# Nanobody substitutions against a Pseudomonas fluorescens DUF1652 domain-containing protein

Target sequence: MFLSALELRNIVESSFLPKRCQCTLSPDLLMTVKVYSDGETDQVDLLKTGIDAKSLNGCREINDLIATLRSDMQDRASIQTLHPDRQAL

Starting nanobody, numbered sequentially rather than by an antibody scheme: QVQLQESGGGLVQAGGSLRLSCAASGSISGILMMGWYRQAPGKQRELVAAIFIMALLPYANSVKGRFTISRDNAANTVYLQMNSLKPEDTAVYYCNVHKEIRSGKTEEYWGQGTQVTVSS

Structure prediction before any mutation:
Amino acid sequence: MFLSALELRNIVESSFLPKRCQCTLSPDLLMTVKVYSDGETDQVDLLKTGIDAKSLNGCREINDLIATLRSDMQDRASIQTLHPDRQAL
Amino acid sequence: QVQLQESGGGLVQAGGSLRLSCAASGSISGILMMGWYRQAPGKQRELVAAIFIMALLPYANSVKGRFTISRDNAANTVYLQMNSLKPEDTAVYYCNVHKEIRSGKTEEYWGQGTQVTVSS
């Protein structure tokens, strides 16, 4: 991987500040990103699972991931239609 | 769209210091990453340092401890402080910016480059 797990998590989580963001990687390098709503709540503005961190091999891929996640959050990111388990709006 | 203005290069003796600047102007909304690459004659362009709004990418191993990247987000300007310069640092240094656009994609922009020459 281009970045360590810690470095990747720091970049992704900081991209949503001041919102709280939790970024986790599985041992299989599948990433989950959860962005919480403003305020003291457990409500979620974005939940993305199954992101292949092995494909993040340079600055271009990292920037494209962040741009995609931020766009999905703004579009109420629960709606994706590209694959059977993805929706985009 | 985005214009990049680089400055601060030049000729310096080994052990000296230079500070590179790159100011972004034009359609600057949505800039995610600003950074510096360098290319020495006969070599591939290499990433030296890059910075998001709140997080750094790792420095190139050859410059760790000697170079520092910083960013003024209000001025859309990135800096590279280069200390303890060595002849091996001689290269053209390029400012690089990634900007988010509609549909969750990014565009990449490059400066014209600034020459850094370190004499022994």

All structures and outcomes below are computational predictions, and none has been tested experimentally.

## 1. H98N and T106S

With H98N and T106S in CDR3, the mutant ranks about level with its parent, the starting design, which is retained. Binder His98 lies against target Arg60 and Asn63, whereas the smaller asparagine keeps only Asn63. Ser106 preserves the threonine's hydrogen bond to target Asp64 and adds another through its backbone, so losses and gains may cancel.

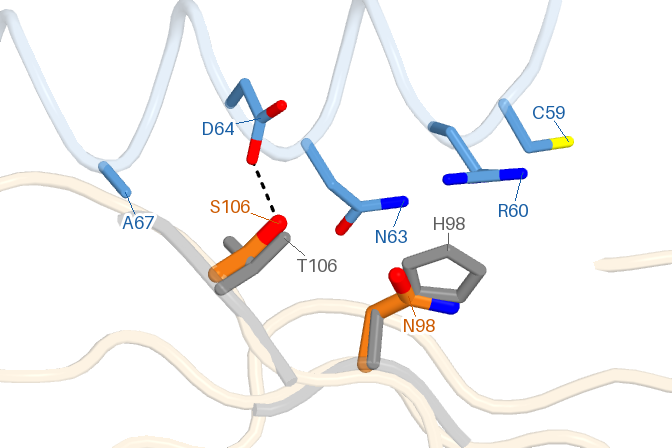
H98N and T106S near target Arg60, Asn63 and Asp64, with old side chains in gray, new ones in orange and target residues in blue. Each close-up shows one of several predicted models, with close polar atoms joined by dashes; the text follows the consensus of the predictions, so the two can differ.

## 2. M33S, M54G and P58L

Combining M33S in CDR1 with M54G and P58L in CDR2 is predicted to be neutral, and the parent stays. Ser33 trades methionine's packing against target Cys59 and Asn63 for a hydrogen bond to Asn63. Gly54 gives up target Leu17, while Leu58 keeps target Leu3 and exchanges Glu7 for Phe2. The individual effects cannot be separated here.

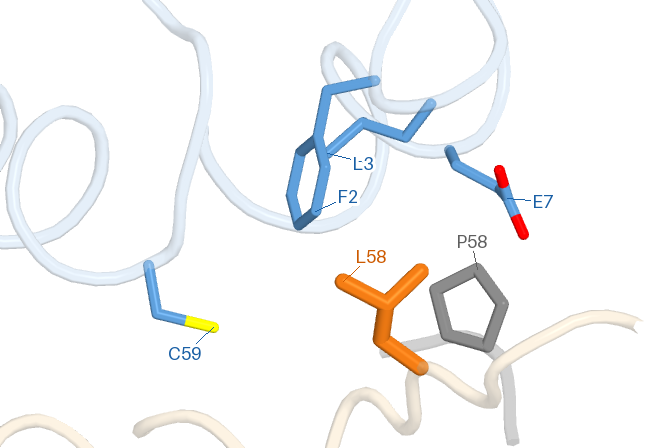
P58L with target Phe2, Leu3 and Glu7.

## 3. L32T and G104F

The pairing of L32T in CDR1 and G104F in CDR3 ranks far worse and is discarded. In the parent, Leu32 rests on target Ile66, Ala67 and Arg70, and the Gly104 backbone makes hydrogen bonds to target Thr68. The mutant has no reliably predicted placement. Threonine offers less nonpolar surface, and phenylalanine may obstruct the close backbone approach, so either could be responsible.

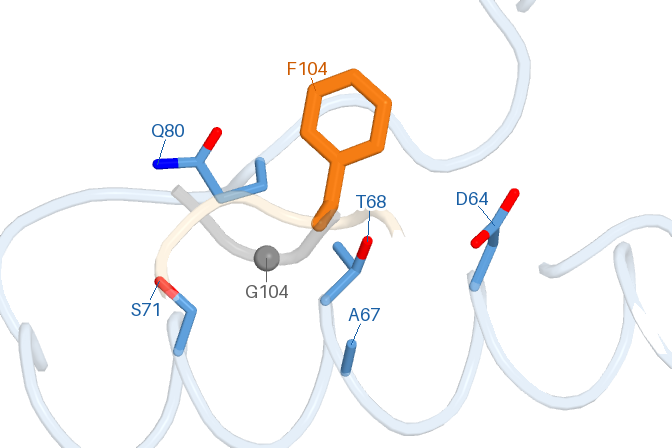
G104F with target Ala67, Thr68 and Ser71.

## 4. P58L and T106S

Together, P58L and T106S give a better predicted binder, which becomes the parent. Leu58 keeps the proline's contacts with target Leu3 and Glu7 and extends to Ile11, a good nonpolar partner for leucine. Ser106 again adds a backbone hydrogen bond to target Asp64. Each substitution has appeared in a neutral combination, and neither can be credited alone.

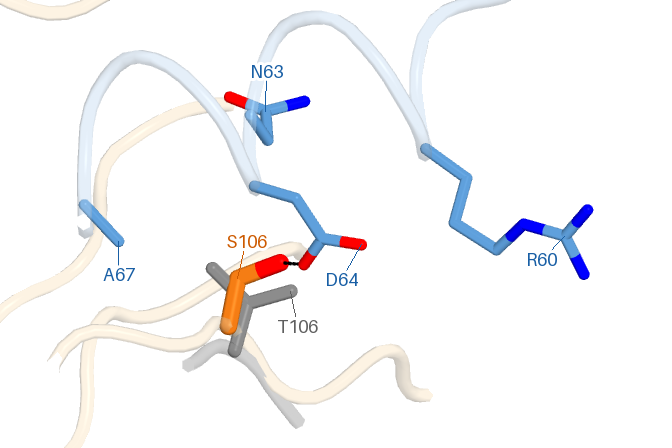
T106S with target Arg60, Asn63 and Asp64.

## 5. K105S

K105S in CDR3 leaves the ranking essentially unchanged and is not adopted. Binder Lys105 only grazes target Asp64 and Ala67, and serine just brushes Ala67. The lysine's charge apparently contributes little, despite the nearby acid.

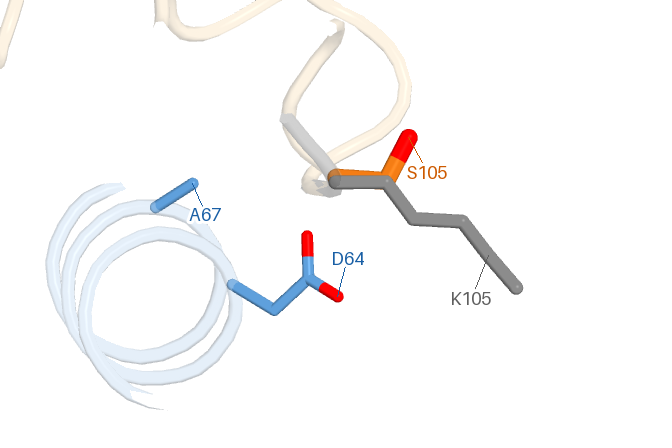
K105S with target Asp64 and Ala67.

## 6. L58I, G104D and E108A

The mutant carrying L58I, G104D and E108A is expected to be a much weaker binder, so the parent is kept. Ile58 loses target Glu7 and Ile11 while picking up Phe2, and Ala108 drops a marginal contact with target Arg60. Asp104 loses the backbone-to-backbone hydrogen bond with target Thr68 and brings a negative charge near target Asp72. Repulsion and poorer packing are both plausible causes.

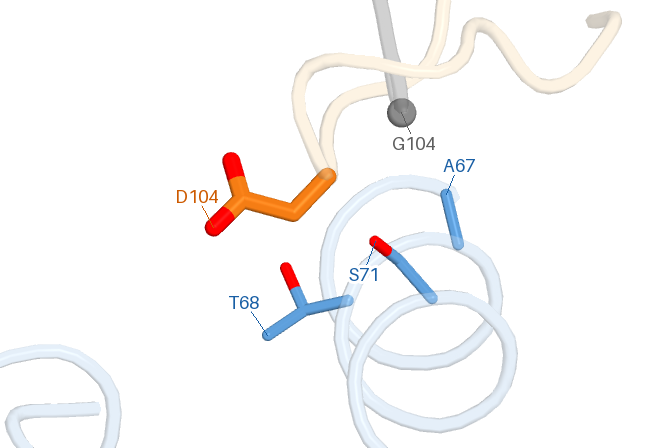
G104D with target Ala67, Thr68 and Ser71.

## 7. L32M, F52S and L58I

L32M, F52S and L58I together rank far below the parent and are dropped. Met32 keeps target Asn63 and Ile66 but loses Ala67, and Ile58 loses target Glu7. In CDR2, Phe52 packs against target Ile11, whereas the short serine finds no stable partner. Contacts thin at all three positions, which may explain the decline.

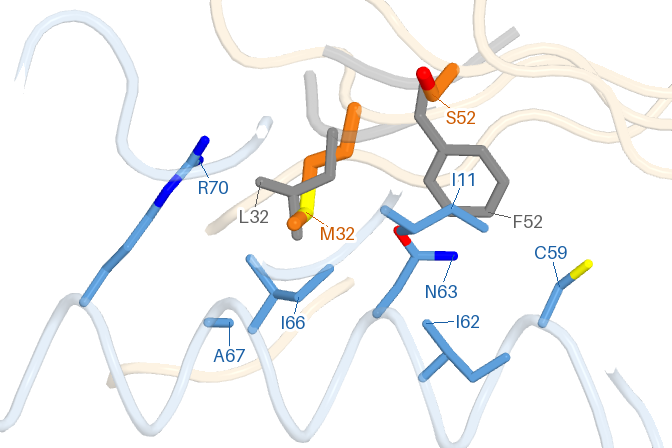
L32M and F52S with target Ile11, Asn63, Ile66 and Ala67.

## 8. M54G

On its own, M54G is predicted to be beneficial, and it is carried forward. Binder Met54 lies against target Ser14 and Leu17, while glycine barely reaches Ser14. The contacts therefore do not explain the gain. Glycine may let CDR2 adopt a more comfortable backbone shape, or remove a side chain that fits awkwardly.

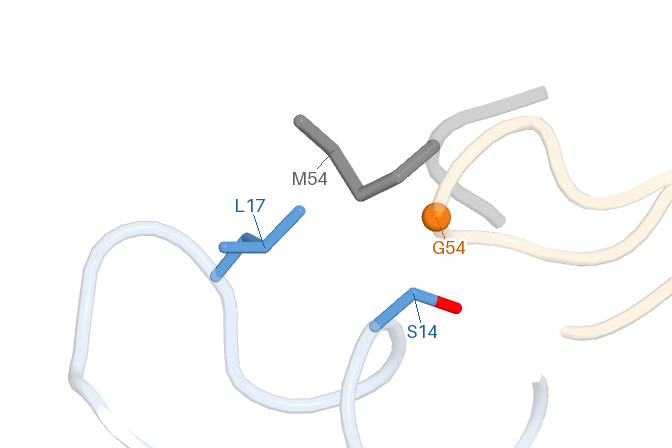
M54G with target Ser14 and Leu17.

## 9. L32N, F52Y and L56T

Introducing L32N, F52Y and L56T yields a much poorer predicted binder, and the parent stands. In the parent, Leu32 contacts target Asn63 and Ala67, Phe52 contacts Ile11, and CDR2 Leu56 covers Asn10 and Ile11. The mutant's position on the target is uncertain. All three substitutions add polarity to packing side chains, which may be too costly in combination.

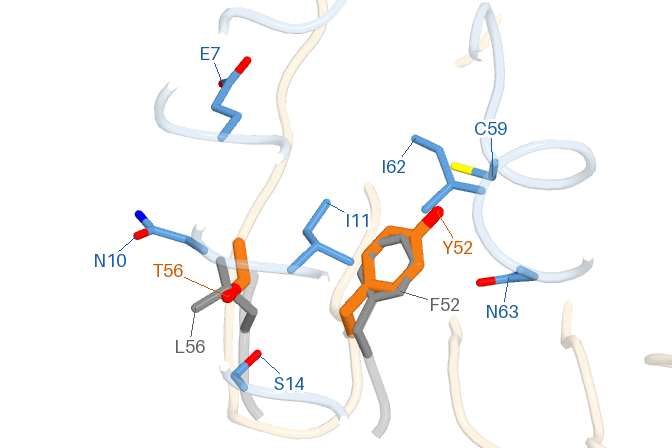
F52Y and L56T with target Asn10, Ile11 and Asn63.

## 10. M33Y

M33Y ranks far worse and is not kept. Binder Met33 contacts target Cys59, and tyrosine contacts both Cys59 and Asn63, so lost contacts do not account for the result. A rigid ring may fit this space less well than flexible methionine.

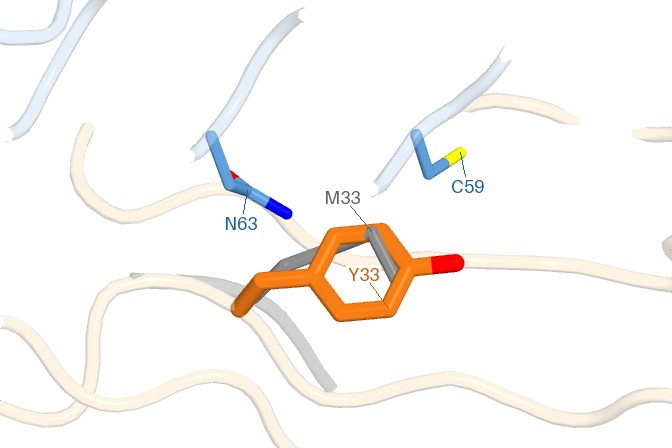
M33Y with target Cys59 and Asn63.

## 11. E100Y

E100Y in CDR3 is predicted to be strongly deleterious, leaving the parent in place. Binder Glu100 forms a salt bridge with target Arg70. Tyrosine spreads across target Ala67, Arg70 and Ser71 but has no charge to pair with the arginine. The broader packing appears to be a poor substitute for the salt bridge.

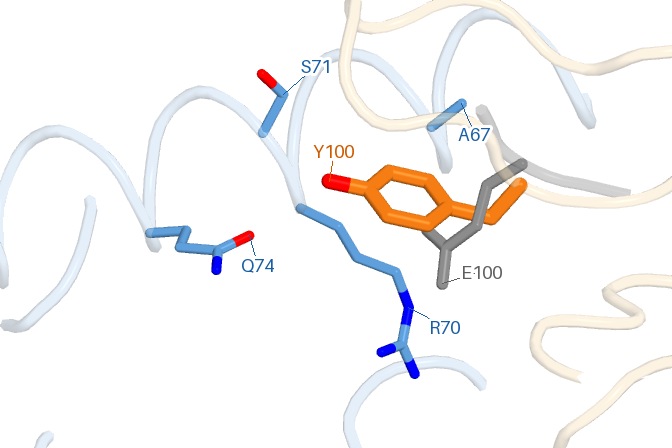
E100Y with target Ala67, Arg70 and Ser71.

## 12. L32F, I53H and G104P

With L32F, I53H and G104P, the design ranks far worse and is set aside. The parent uses Leu32 against target Asn63 and Ala67, CDR2 Ile53 against Ser15, and Gly104 against Thr68, but the mutant cannot be placed with confidence. The two aromatic rings may crowd their sites, while proline restricts the backbone and lacks an amide hydrogen to donate.

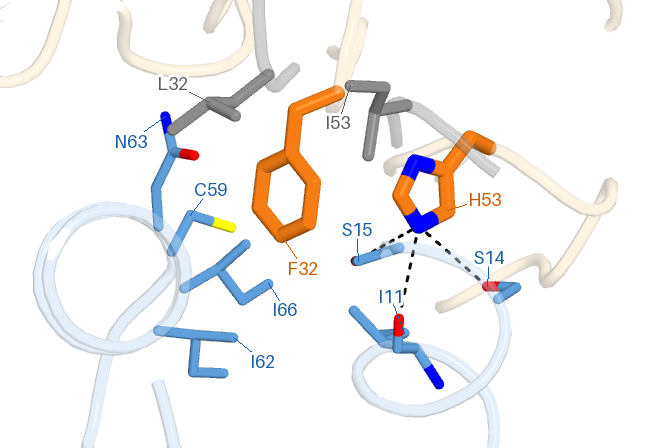
L32F and I53H with target Ser15, Asn63 and Ile66.

## 13. L32K

A much weaker binder is expected from L32K, which is not retained. Leucine's packing against target Asn63 and Ala67 disappears, and the lysine's positive charge sits near target Arg70. This single substitution suggests that position 32 needs nonpolar contact and tolerates a positive charge poorly.

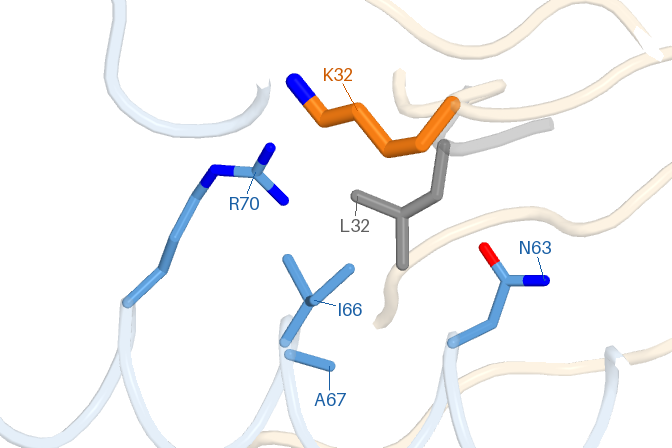
L32K with target Asn63, Ala67 and Arg70.

## 14. L32V and G54V

The L32V and G54V mutant ranks far worse, so the parent continues. Val32 only skims target Asn63 and Arg70 and loses Ala67, suggesting that it is too short. Val54 packs against target Ser14 more fully than glycine, but neighboring binder Ile53 loses Ser15. Either substitution could contribute.

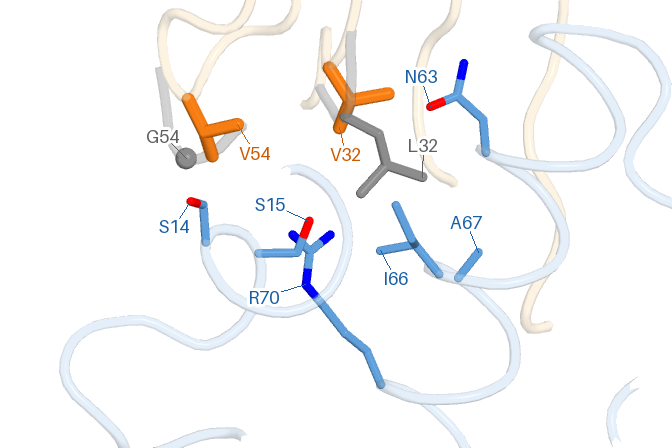
L32V and G54V with target Ser14, Ser15, Asn63 and Ala67.

## 15. K105R

K105R is predicted to be neutral, and lysine is kept. Arginine makes only a glancing contact with target Ala67 and loses lysine's slight contact with Asp64. As with serine, the result suggests that this side chain matters little to the interface.

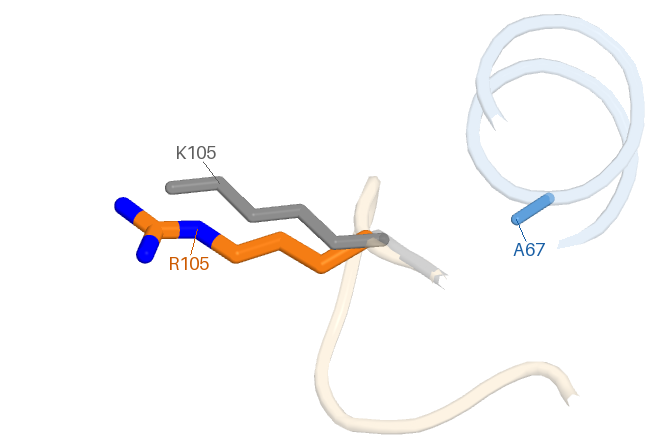
K105R with target Ala67.

## 16. F52Y, I53P and G54S

Making F52Y, I53P and G54S in CDR2 produces a far poorer predicted binder, which is discarded. Tyr52 keeps target Ile11 and adds a hydrogen bond to Asn63, Ser54 gains one to target Ser14, and Pro53 loses isoleucine's contact with Ser15. The new bonds do not rescue the mutant, perhaps because introducing proline and removing glycine constrain the loop.

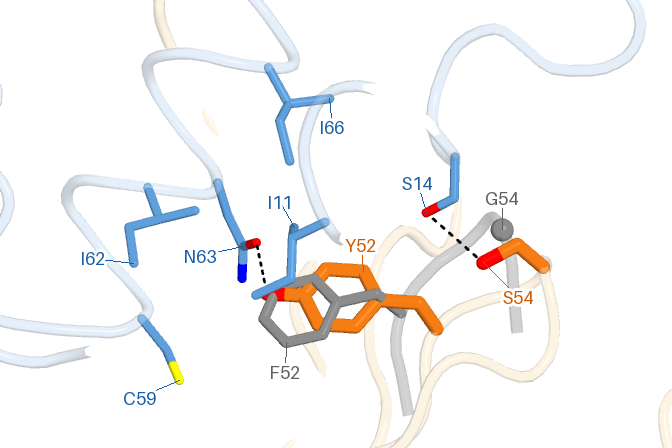
F52Y and G54S with target Ile11, Ser14 and Asn63.

## 17. G54R

G54R ranks worse than the parent, and glycine stays. Arginine restores the contacts with target Ser14 and Leu17 that methionine once made. Both long side chains rank below glycine, suggesting that these contacts do not repay the cost of a side chain here.

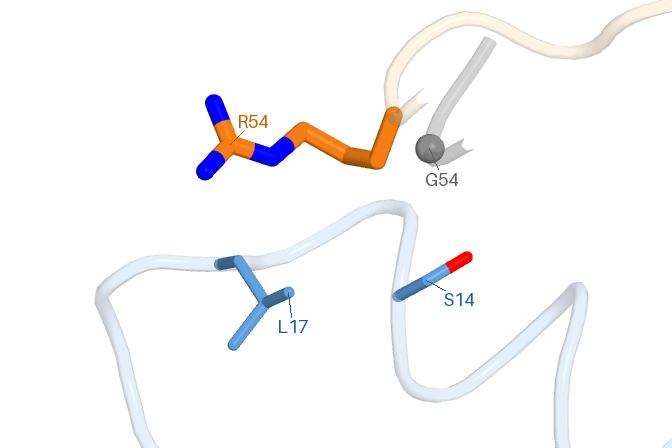
G54R with target Ser14 and Leu17.

## 18. S106D

S106D is predicted to be highly deleterious and is not adopted. Binder Ser106 lies against target Asn63 and forms hydrogen bonds with Asp64, whereas the mutant has no dependable modelled pose. Aspartate would replace a hydrogen-bond donor with a negative charge facing another acid, making repulsion a likely explanation.

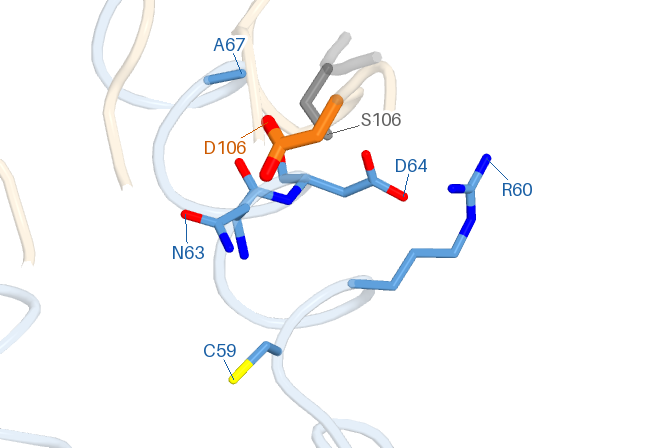
S106D laid onto the parent's pose, with target Arg60, Asn63 and Asp64.

## 19. F52N, L56F and I101L

The combination of F52N, L56F and I101L ranks better and becomes the parent. Asn52 replaces phenylalanine's packing on target Ile11 with hydrogen bonds to the Ile11 backbone and to Ser14 and Ser15. Its amide can both donate and accept, and reaches partners that Ser52 did not. Phe56 keeps target Asn10 and Ile11 and adds Glu7, while CDR3 residue 101 has no steady target contact before or after. The two CDR2 substitutions are the likelier contributors, although neither is isolated.

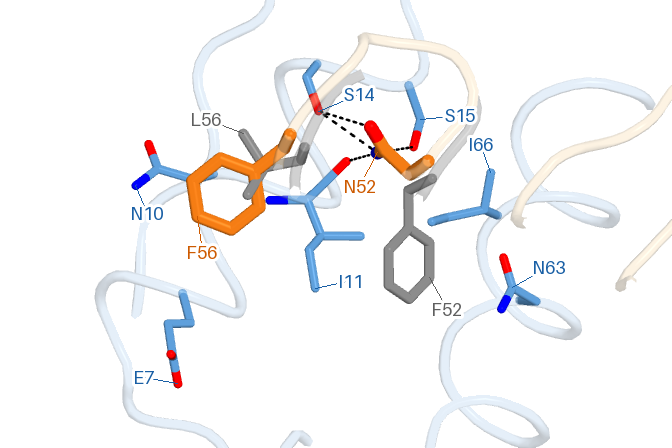
F52N and L56F with target Glu7, Asn10, Ile11, Ser14 and Ser15.

## The best design and what the predictions favor

The best design carries F52N, M54G, L56F, P58L, I101L and T106S. It ranks far better than the starting design, and its interface is predicted with confidence.

Final sequence: QVQLQESGGGLVQAGGSLRLSCAASGSISGILMMGWYRQAPGKQRELVAAINIGAFLLYANSVKGRFTISRDNAANTVYLQMNSLKPEDTAVYYCNVHKELRSGKSEEYWGQGTQVTVSS

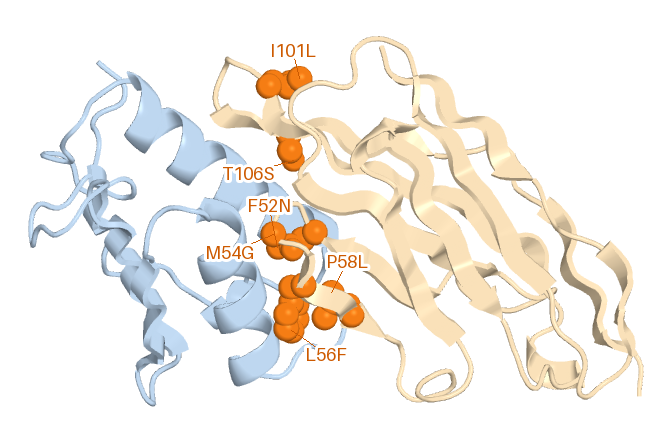
The final complex, with the target in pale blue, the binder in pale orange and side chains that differ from the start as orange spheres.

The predictions favor a binder that engages two helical stretches of the target. On the stretch from Glu7 to Ser15, CDR2 supplies nonpolar cover around target Ile11 through Phe56 and Leu58, with Leu58 also reaching Leu3. Binder Asn52 provides hydrogen bonds and Ile53 rests on target Ser15, though these preferences all come from combined substitutions. At binder position 54, glycine is favored over long side chains.

On the target stretch from Cys59 to Arg70, the predictions favor binder Leu32 against Asn63, Ile66 and Ala67, flexible Met33 against Cys59, and an acid at position 100 to pair with Arg70. Binder His98 covers Arg60 and Asn63, although a mutant with asparagine there ranks similarly. A small hydroxyl side chain at position 106 suits target Asp64, and Gly104 lets the binder backbone bond to Thr68. Position 105 tolerates each residue tried.

The predictions disfavor a positive charge at binder position 32, an acid at 106, and tyrosine at 33 or 100. Every mutant that replaces Leu32 or Gly104 ranks far worse, though most carry other substitutions too. Added contacts alone are a poor guide on this target, where fit and charge pairing appear to matter more.